# A nanobody against a Snodgrassella DUF4926 protein

The target is a DUF4926 domain-containing protein from Snodgrassella, and the sequence used here may cover just one domain of it.

Target sequence: MDYAAGEKVELGDVVTFAGGLEGIIICCFDTKEYFPDFEYESFTDVCKSGVMIRTYGGGLVHYSYPDYDLILLSKADSKS

The binder is a nanobody of 121 residues.

Starting sequence: QVQLVESGGGSVQAGGSLRLSCAASGYIGSIKAMAWFRQAPGKGDERVAVIELEDGPPNYADSVKGRFTISQDNAKNTVYLQMNSLKPEDTALYYCASYEALSPHLYYFNWGQGTQVTVSS

Predicted structure:
Amino acid sequence: MDYAAGEKVELGDVVTFAGGLEGIIICCFDTKEYFPDFEYESFTDVCKSGVMIRTYGGGLVHYSYPDYDLILLSKADSKS
Amino acid sequence: QVQLVESGGGSVQAGGSLRLSCAASGYIGSIKAMAWFRQAPGKGDERVAVIELEDGPPNYADSVKGRFTISQDNAKNTVYLQMNSLKPEDTALYYCASYEALSPHLYYFNWGQGTQVTVSS
């Protein structure tokens, strides 16, 4: 799964979205990759594809696919 | 903005029943689904039930299947959790969550403050 700009979406990527919100990719549903503290099974009924983002305010935002307004700010550390 | 208000919690003896309500207001998008979660002492959060407001079947955690029932009213802004055959391990803070669609591909998840359920033996 890739951002609209072409980079690969990875866990821990810092992104901006929805016209100015910022957060961290915590789940990639298409590849079933997620951080251990994410309750993945609680979301698979409603989230079939795309990514889950944890906002810096603590909320959760789901994109069903990386649209044009989901923009990579910085790549995840390769080891975290 | 979005407000979720739970009610119906309380204390009950094992084998008893309680009915929780969650009323939702202040949306700028469409609510697609609502869920009940619980936080027991010393444990992580557990989603006990979820219902899609546009004719999806409900889903339940294995720990509550056959005992708990999630339902909605016709306005689709309120959900209920009927809890029967309650056990001490059902003791937890119960809170509801809403899955609000802001656009066809973008969802915001929100949670209420919760209502305490205590089941004594």

Numbering runs sequentially along each chain and follows no antibody scheme. All the structures and binding changes described here are computed predictions, not experimental observations.

The target's site has a helical side, carrying Ser42, Phe43, Asp45 and Val46, and a strand running from Leu60 to Tyr63, with Cys47 and Met52 nearby. The starting nanobody lays CDR3 along that strand and the loop beyond it, pairing backbones with the target's Leu60, His62 and Ser64. Its framework and CDR2 meet the helical side, where binder Arg47 forms a salt bridge with target Asp45. Each round alters the baseline, meaning the best design up to that point.

## The helical side and the strand edge

Round 1 combines V50D, N59L, Y99L and L106D, and predicted binding is reduced. In the baseline, binder Val50 grazes target Asp45, Asn59 hydrogen-bonds to it, and Tyr99 rests on target Val46. Binder Leu106 lies against the target's Val61 and Tyr63. The variant cannot be placed reliably. New negative charges beside an aspartate and on a hydrophobic patch are plausible liabilities, but no single change can be blamed.

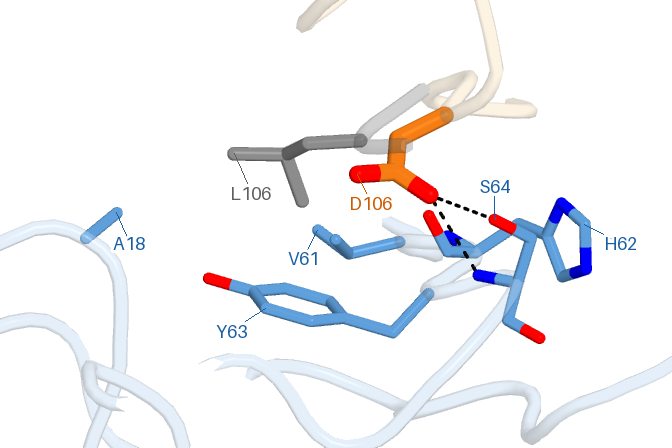
L106D near target Val61, His62 and Tyr63, with the old side chain in gray, the new one in orange and target residues in blue. Each close-up shows one of several predicted models, with close polar atoms joined by dashes; the discussion ignores those that don't recur across predictions.

Round 2 tries Y99F alone, which is expected to reduce affinity. The binder's CDR3 tyrosine leans on target Val46, and with phenylalanine the binding geometry becomes uncertain. Only a hydroxyl is removed, and the baseline's contacts do not explain why that matters.

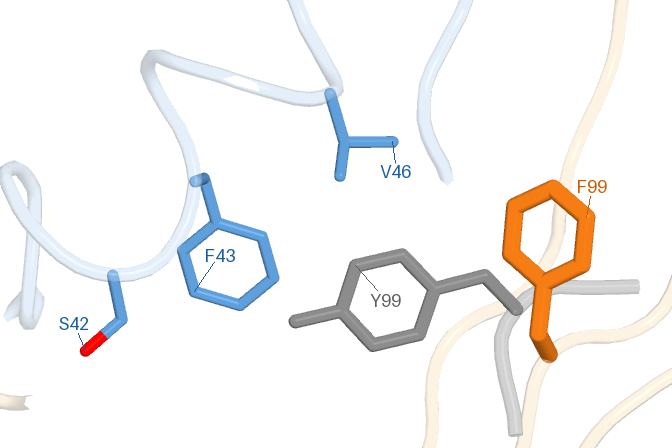
Y99F beside the target's Ser42, Phe43 and Val46.

In round 3, Y107F is predicted to boost binding greatly. This CDR3 residue keeps its backbone hydrogen bond to target His62, and the phenylalanine now also lies against that histidine. Binder Val50 closes on target Asp45, while Arg47 loses a hydrogen bond to the backbone of target Ser42, and binder Tyr108 and Trp111 lose their strand contacts. The less polar ring may settle better here, though the whole interface adjusts. Y107F enters the baseline.

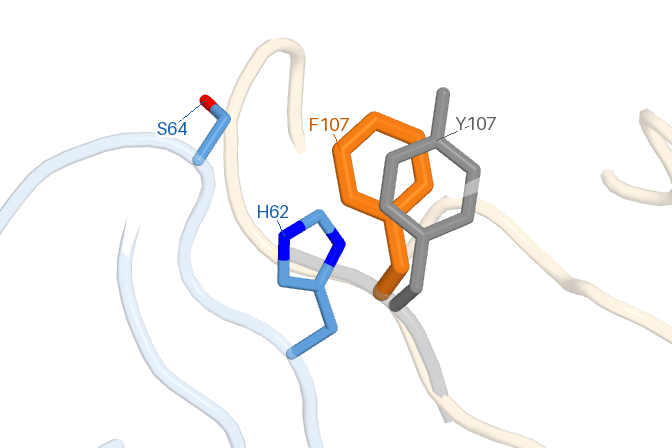
Y107F with the target's His62 and Ser64.

Round 4 makes N59F, and predicted binding drops sharply. The CDR2 asparagine sits against target Asp45, whereas the variant finds no dependable docking position. A bulky nonpolar ring is probably a poor neighbor for a carboxylate that a small amide can accommodate.

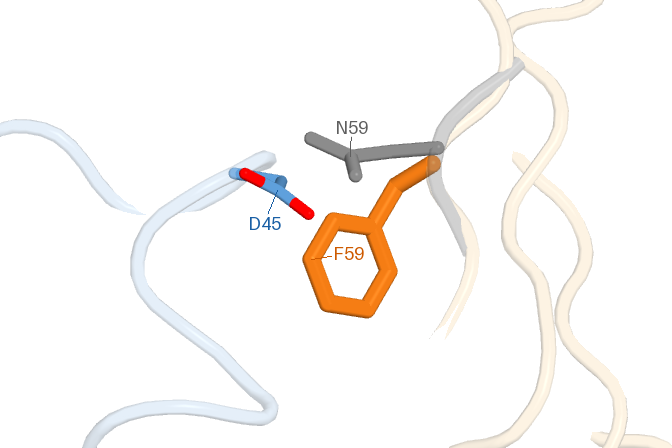
N59F near target Asp45, with the variant laid onto the earlier design's pose.

## CDR3 from the hydrophobic patch to the strand's end

F109W, in round 5, is expected to enhance affinity. Both rings at this binder position contact the target's Phe43, Val46, Cys47, Met52 and Leu60, and the backbone hydrogen bond to Leu60 persists. Since the partners stay the same, the likely gain is that the larger indole fills this hydrophobic patch more completely. The tryptophan is carried forward.

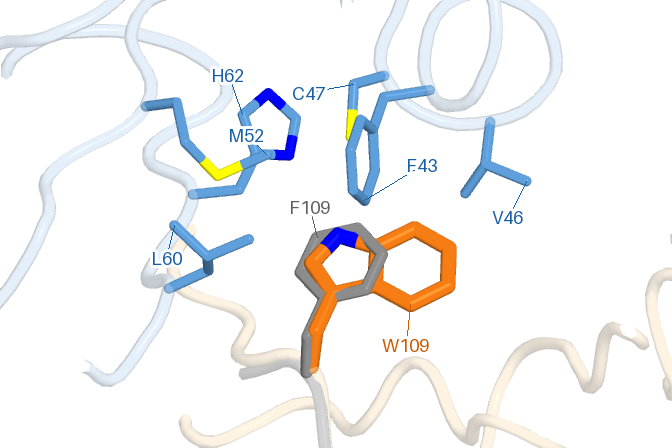
F109W among the target's Phe43, Val46, Cys47, Met52 and Leu60.

Round 6 brings together A33F, H105F, L106I and F107L, and predicted binding is greatly reduced. Before the changes, binder Ala33 in CDR1 brushes target Val46, while Leu106 and Phe107 lie on target Tyr63 and His62, respectively. Binder His105 contacts the target's Tyr63 and Tyr65 and hydrogen-bonds to Ser64 and Asp67. No reliable complex emerges afterward. Phenylalanine cannot make the side-chain bond to Asp67, but that is only one possible cause.

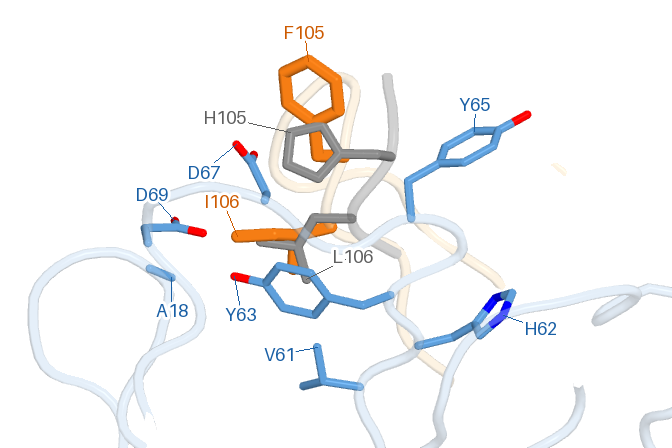
H105F and L106I near the target's Val61, Tyr63, Tyr65 and Asp67.

With F107W in round 7, the model predicts much weaker binding. The binder's phenylalanine lies against target His62, and the tryptophan variant has no well-defined placement. The enlargement that suits position 109 may be too much for the space beside this histidine.

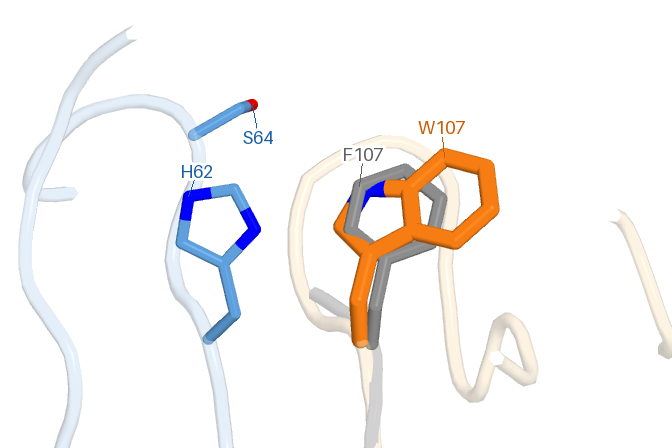
F107W beside target His62 and Ser64.

Round 8 introduces L106G, which is predicted to diminish binding severely. The binder's leucine covers target Tyr63, but glycine only skims His62 and Tyr63. Neighboring binder His105 also loses its Tyr63 contact and its hydrogen bond to target Asp67. Removing the side chain probably costs both hydrophobic contact and the stiffness that holds this stretch of CDR3 in place.

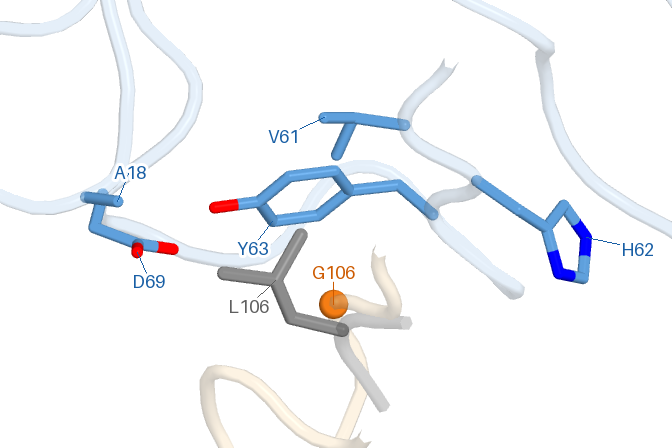
L106G with the target's Val61, His62 and Tyr63.

## Around target Val46 and Tyr63

Round 9 tests E52F, and predicted binding is essentially unchanged. The CDR2 glutamate hardly reaches target Asp45, while phenylalanine makes contact with target Val46. Trading a charge near an aspartate for a hydrophobic contact looks attractive, yet brings no clear benefit on its own. The baseline keeps Glu52.

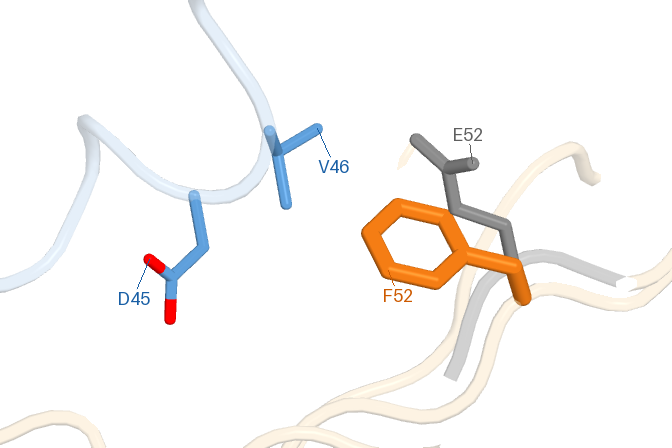
E52F near the target's Asp45 and Val46.

L106T in round 10 also leaves predicted binding about where it was. Threonine rests against target Tyr63 just as leucine does. Taken with the glycine result, this suggests that a small branched side chain is enough at this binder position, even with a hydroxyl. Leucine stays.

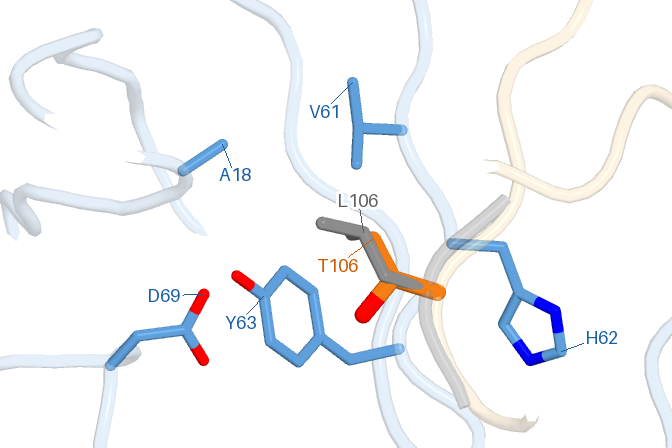
L106T next to target Val61, His62 and Tyr63.

In round 11, Y99H is expected to lower affinity. By this stage binder Tyr99 touches the target's Val46 and Cys47 and hydrogen-bonds to His62. Histidine retains the Val46 contact and the hydrogen bond but loses Cys47, while binder Ala33 gains contact with Val46. A more polar ring may suit these nonpolar neighbors less well, and keeping the hydrogen bond is evidently not enough.

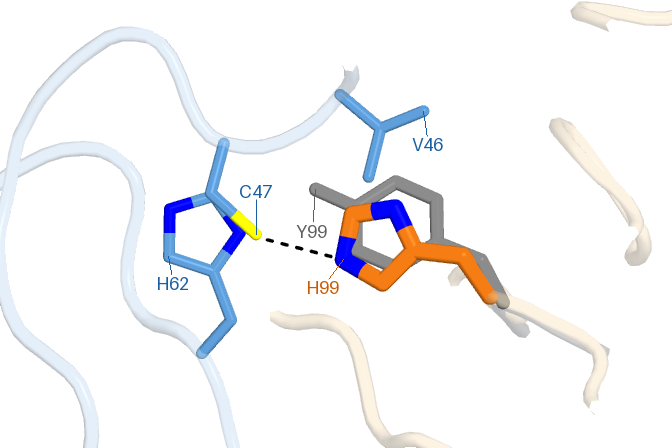
Y99H with the target's Val46, Cys47 and His62.

Round 12 makes L106P, and predicted binding falls steeply. Proline actually reaches more of the target, adding Phe17, Ala18 and Val61 to leucine's contact with Tyr63. However, binder His105 loses its backbone-to-backbone hydrogen bond with target Ser64 and bonds to that residue in other ways. Proline's constrained backbone probably distorts the pairing along the strand, at a cost the added contacts do not repay.

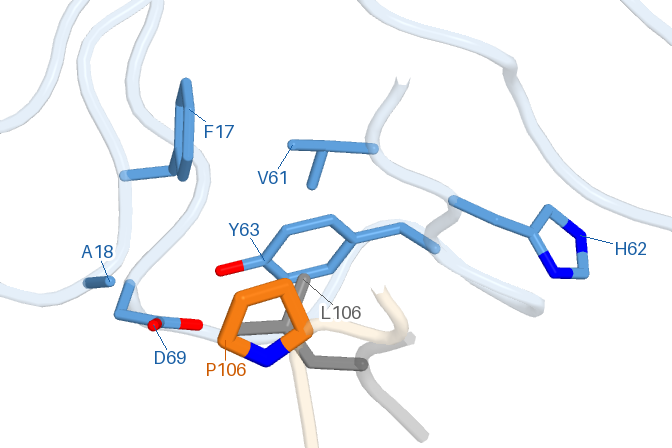
L106P among the target's Phe17, Ala18, Val61 and Tyr63.

## Across the CDR loops

Round 13 combines S30V, F107Y, Y108P and W109F, and is predicted to diminish binding greatly. Binder position 30 makes no lasting target contact with either side chain. Tyr107 keeps the contacts with target His62 and adds Ser64, Pro108 gives up the tyrosine's hold on target Val61, and Phe109 lacks tryptophan's contact with target Val46. Binder Arg47 and Asn59 also lose contacts on the helical side. Undoing two earlier gains and putting proline within the paired segment could each contribute.

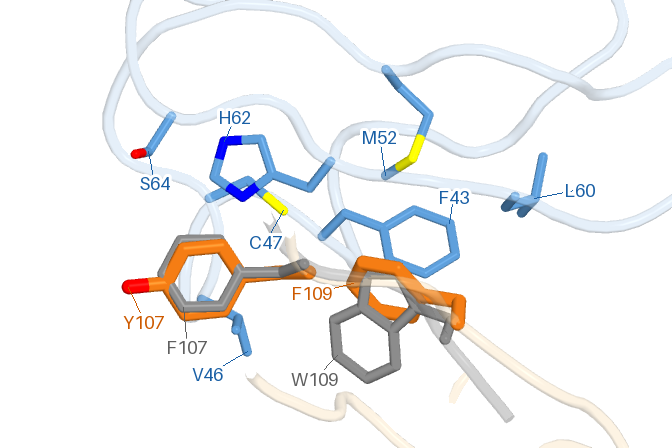
W109F and F107Y with the target's Phe43, Val46, Met52, Leu60 and His62.

V50H, N59R, H105Q and W109T arrive together in round 14, and predicted binding is far weaker. In the baseline, binder Val50 and Asn59 touch target Asp45, His105 holds the end of the strand, and Trp109 fills the hydrophobic patch. The model cannot settle on a complex for the variant. Shrinking tryptophan to threonine is an obvious suspect, although it is not tested alone.

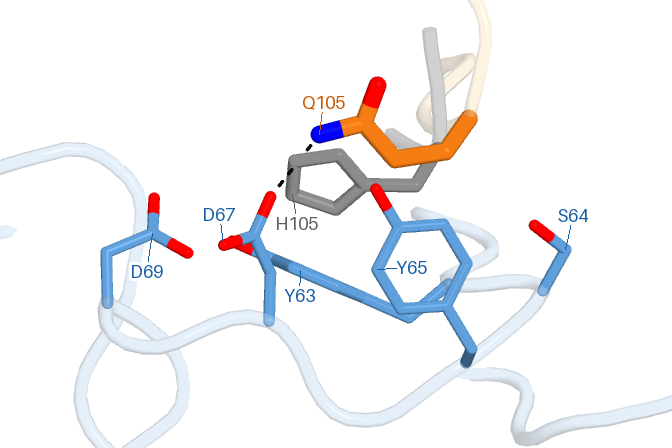
H105Q near the target's Tyr63, Ser64, Tyr65 and Asp67.

Round 15 returns to Y99F on the current baseline, where it is expected to reduce affinity sharply. Binder Tyr99 contacts target Val46 and Cys47 and hydrogen-bonds to His62, and the variant again lacks a trustworthy placement. Losing that bond is a tempting explanation, but the same change is also unfavorable in round 2, before the bond appears.

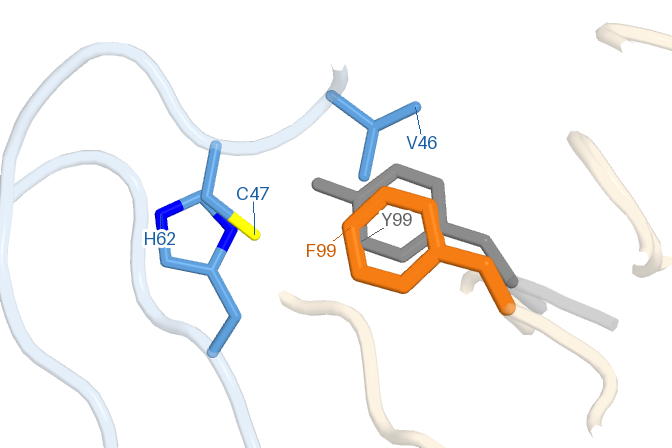
Y99F beside target Val46, Cys47 and His62.

In round 16, E52F, P57A, L106V and Y108V together improve predicted binding. Binder Phe52 reaches target Val46, position 57 stays clear of the target, and Val106 preserves the contact with target Tyr63. Val108 only brushes the target's Leu60 and Val61, where tyrosine leaned on Val61, and binder Asn59 regains a hydrogen bond to target Asp45. Valines favor extended backbones and may steady CDR3, but no one change can take the credit, and E52F alone was neutral. All four join the baseline.

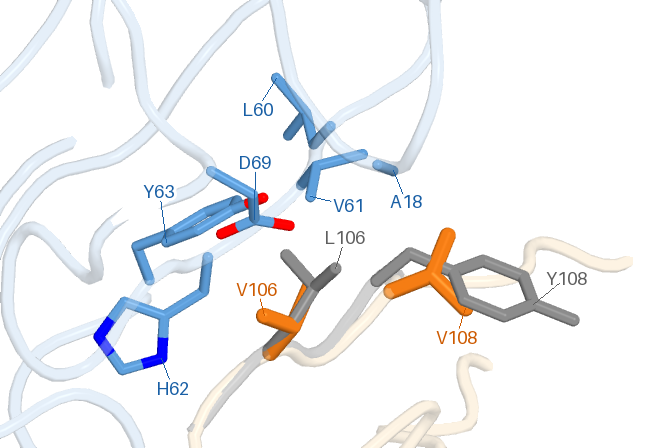
L106V and Y108V along the target's Leu60, Val61, His62 and Tyr63.

## The neighbors of target His62

Round 17 tries F107L alone, and predicted binding is strongly reduced. Leucine keeps the backbone bond to target His62 but loses the side-chain contact. Binder Tyr99 also stops resting on His62, and Trp109 slips away from target Val46 and Cys47. Binder Arg47 gains a bond to the backbone of target Ser42 and Val108 meets target Val61, without making up the loss. A flat ring at 107 may help keep the surrounding side chains seated.

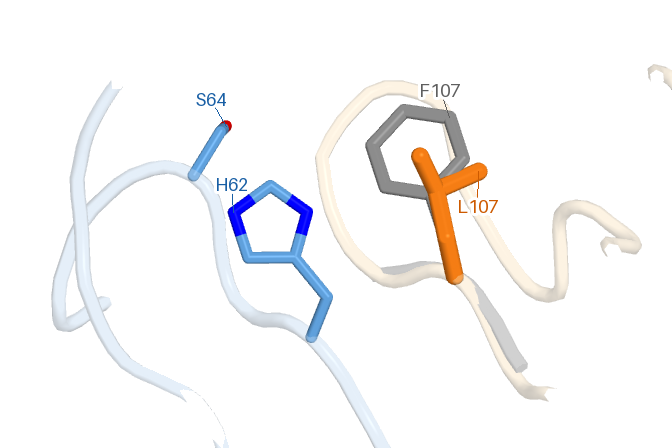
F107L next to the target's His62 and Ser64.

F107Y, in round 18, makes no appreciable difference to predicted binding. Tyrosine retains the backbone bond to target His62 while giving up the side-chain contact, so that contact alone cannot account for the leucine result. The large advantage of phenylalanine in round 3 apparently depends on the surrounding sequence. Phe107 remains.

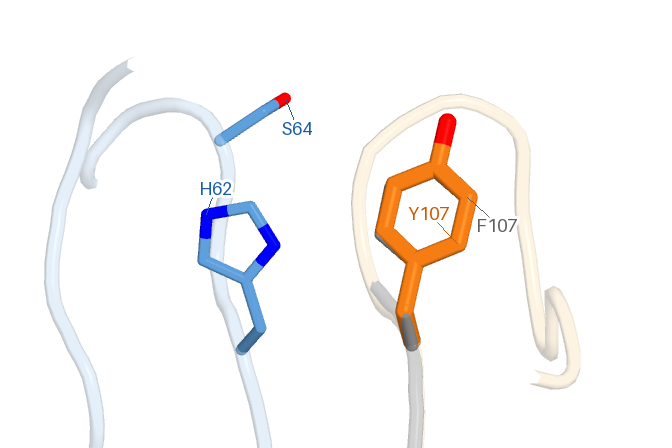
F107Y with target His62 and Ser64.

Round 19 makes Y99V, and predicted binding is roughly unchanged. Valine keeps the contact with target Val46 but neither touches nor hydrogen-bonds to His62, and binder His105 loses a backbone hydrogen bond to target Ser64. The bond to His62 is therefore dispensable in this background. The contacts do not explain why valine is tolerated when phenylalanine and histidine, on earlier baselines, are not. Tyr99 is retained.

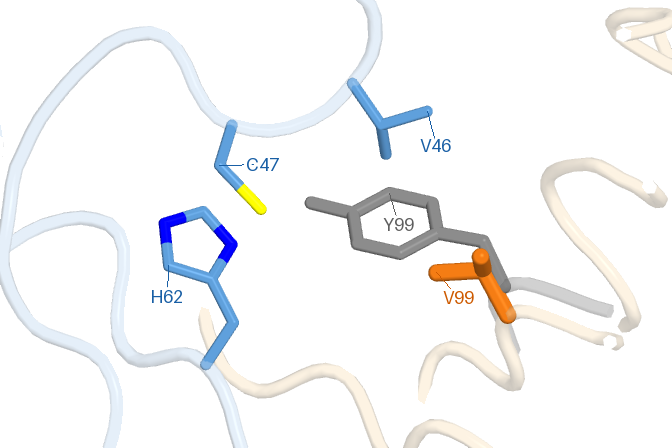
Y99V near the target's Val46, Cys47 and His62.

## What the target wants from a binder

The best design is the one from round 16, carrying E52F, P57A, L106V, Y107F, Y108V and F109W. Its complex is modelled with confidence, and its predicted binding is greatly improved over the start.

Final sequence: QVQLVESGGGSVQAGGSLRLSCAASGYIGSIKAMAWFRQAPGKGDERVAVIFLEDGAPNYADSVKGRFTISQDNAKNTVYLQMNSLKPEDTALYYCASYEALSPHVFVWNWGQGTQVTVSS

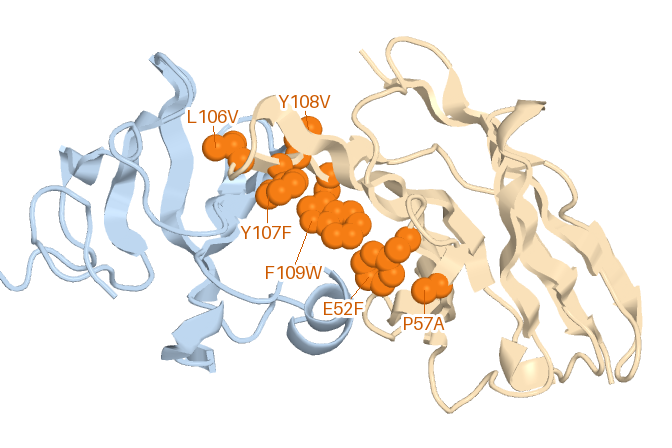
The whole final complex, with the target in pale blue, the binder in pale orange and the side chains that differ from the start as orange spheres.

The predictions favor a CDR3 that pairs with the target's strand edge, using the backbones of binder residues 105, 107 and 109 to bond with target Ser64, His62 and Leu60. At 109 they prefer tryptophan to phenylalanine for the patch formed by the target's Phe43, Val46, Cys47, Met52 and Leu60. At 107 they favor a single aromatic ring, with phenylalanine the safest choice and tyrosine comparable in the final background. Position 106 needs only a modest side chain against target Tyr63: leucine and threonine serve, and valine appears in the best design. Histidine at 105 is replaced only alongside other changes, so its side chain's importance remains open.

On the helical side, the favored design keeps binder Arg47 and the small, polar Asn59 against target Asp45, with framework Phe37 and Trp111 on target Phe43. Binder Tyr99 and Phe52 rest on target Val46, although valine can stand in at 99 and the ring at 52 brings no clear gain alone.

The predictions argue against glycine or proline at binder position 106, leucine or tryptophan at 107, phenylalanine at 59, and phenylalanine or histidine at 99. They also give little reason to chase extra contacts at the expense of the backbone pairing.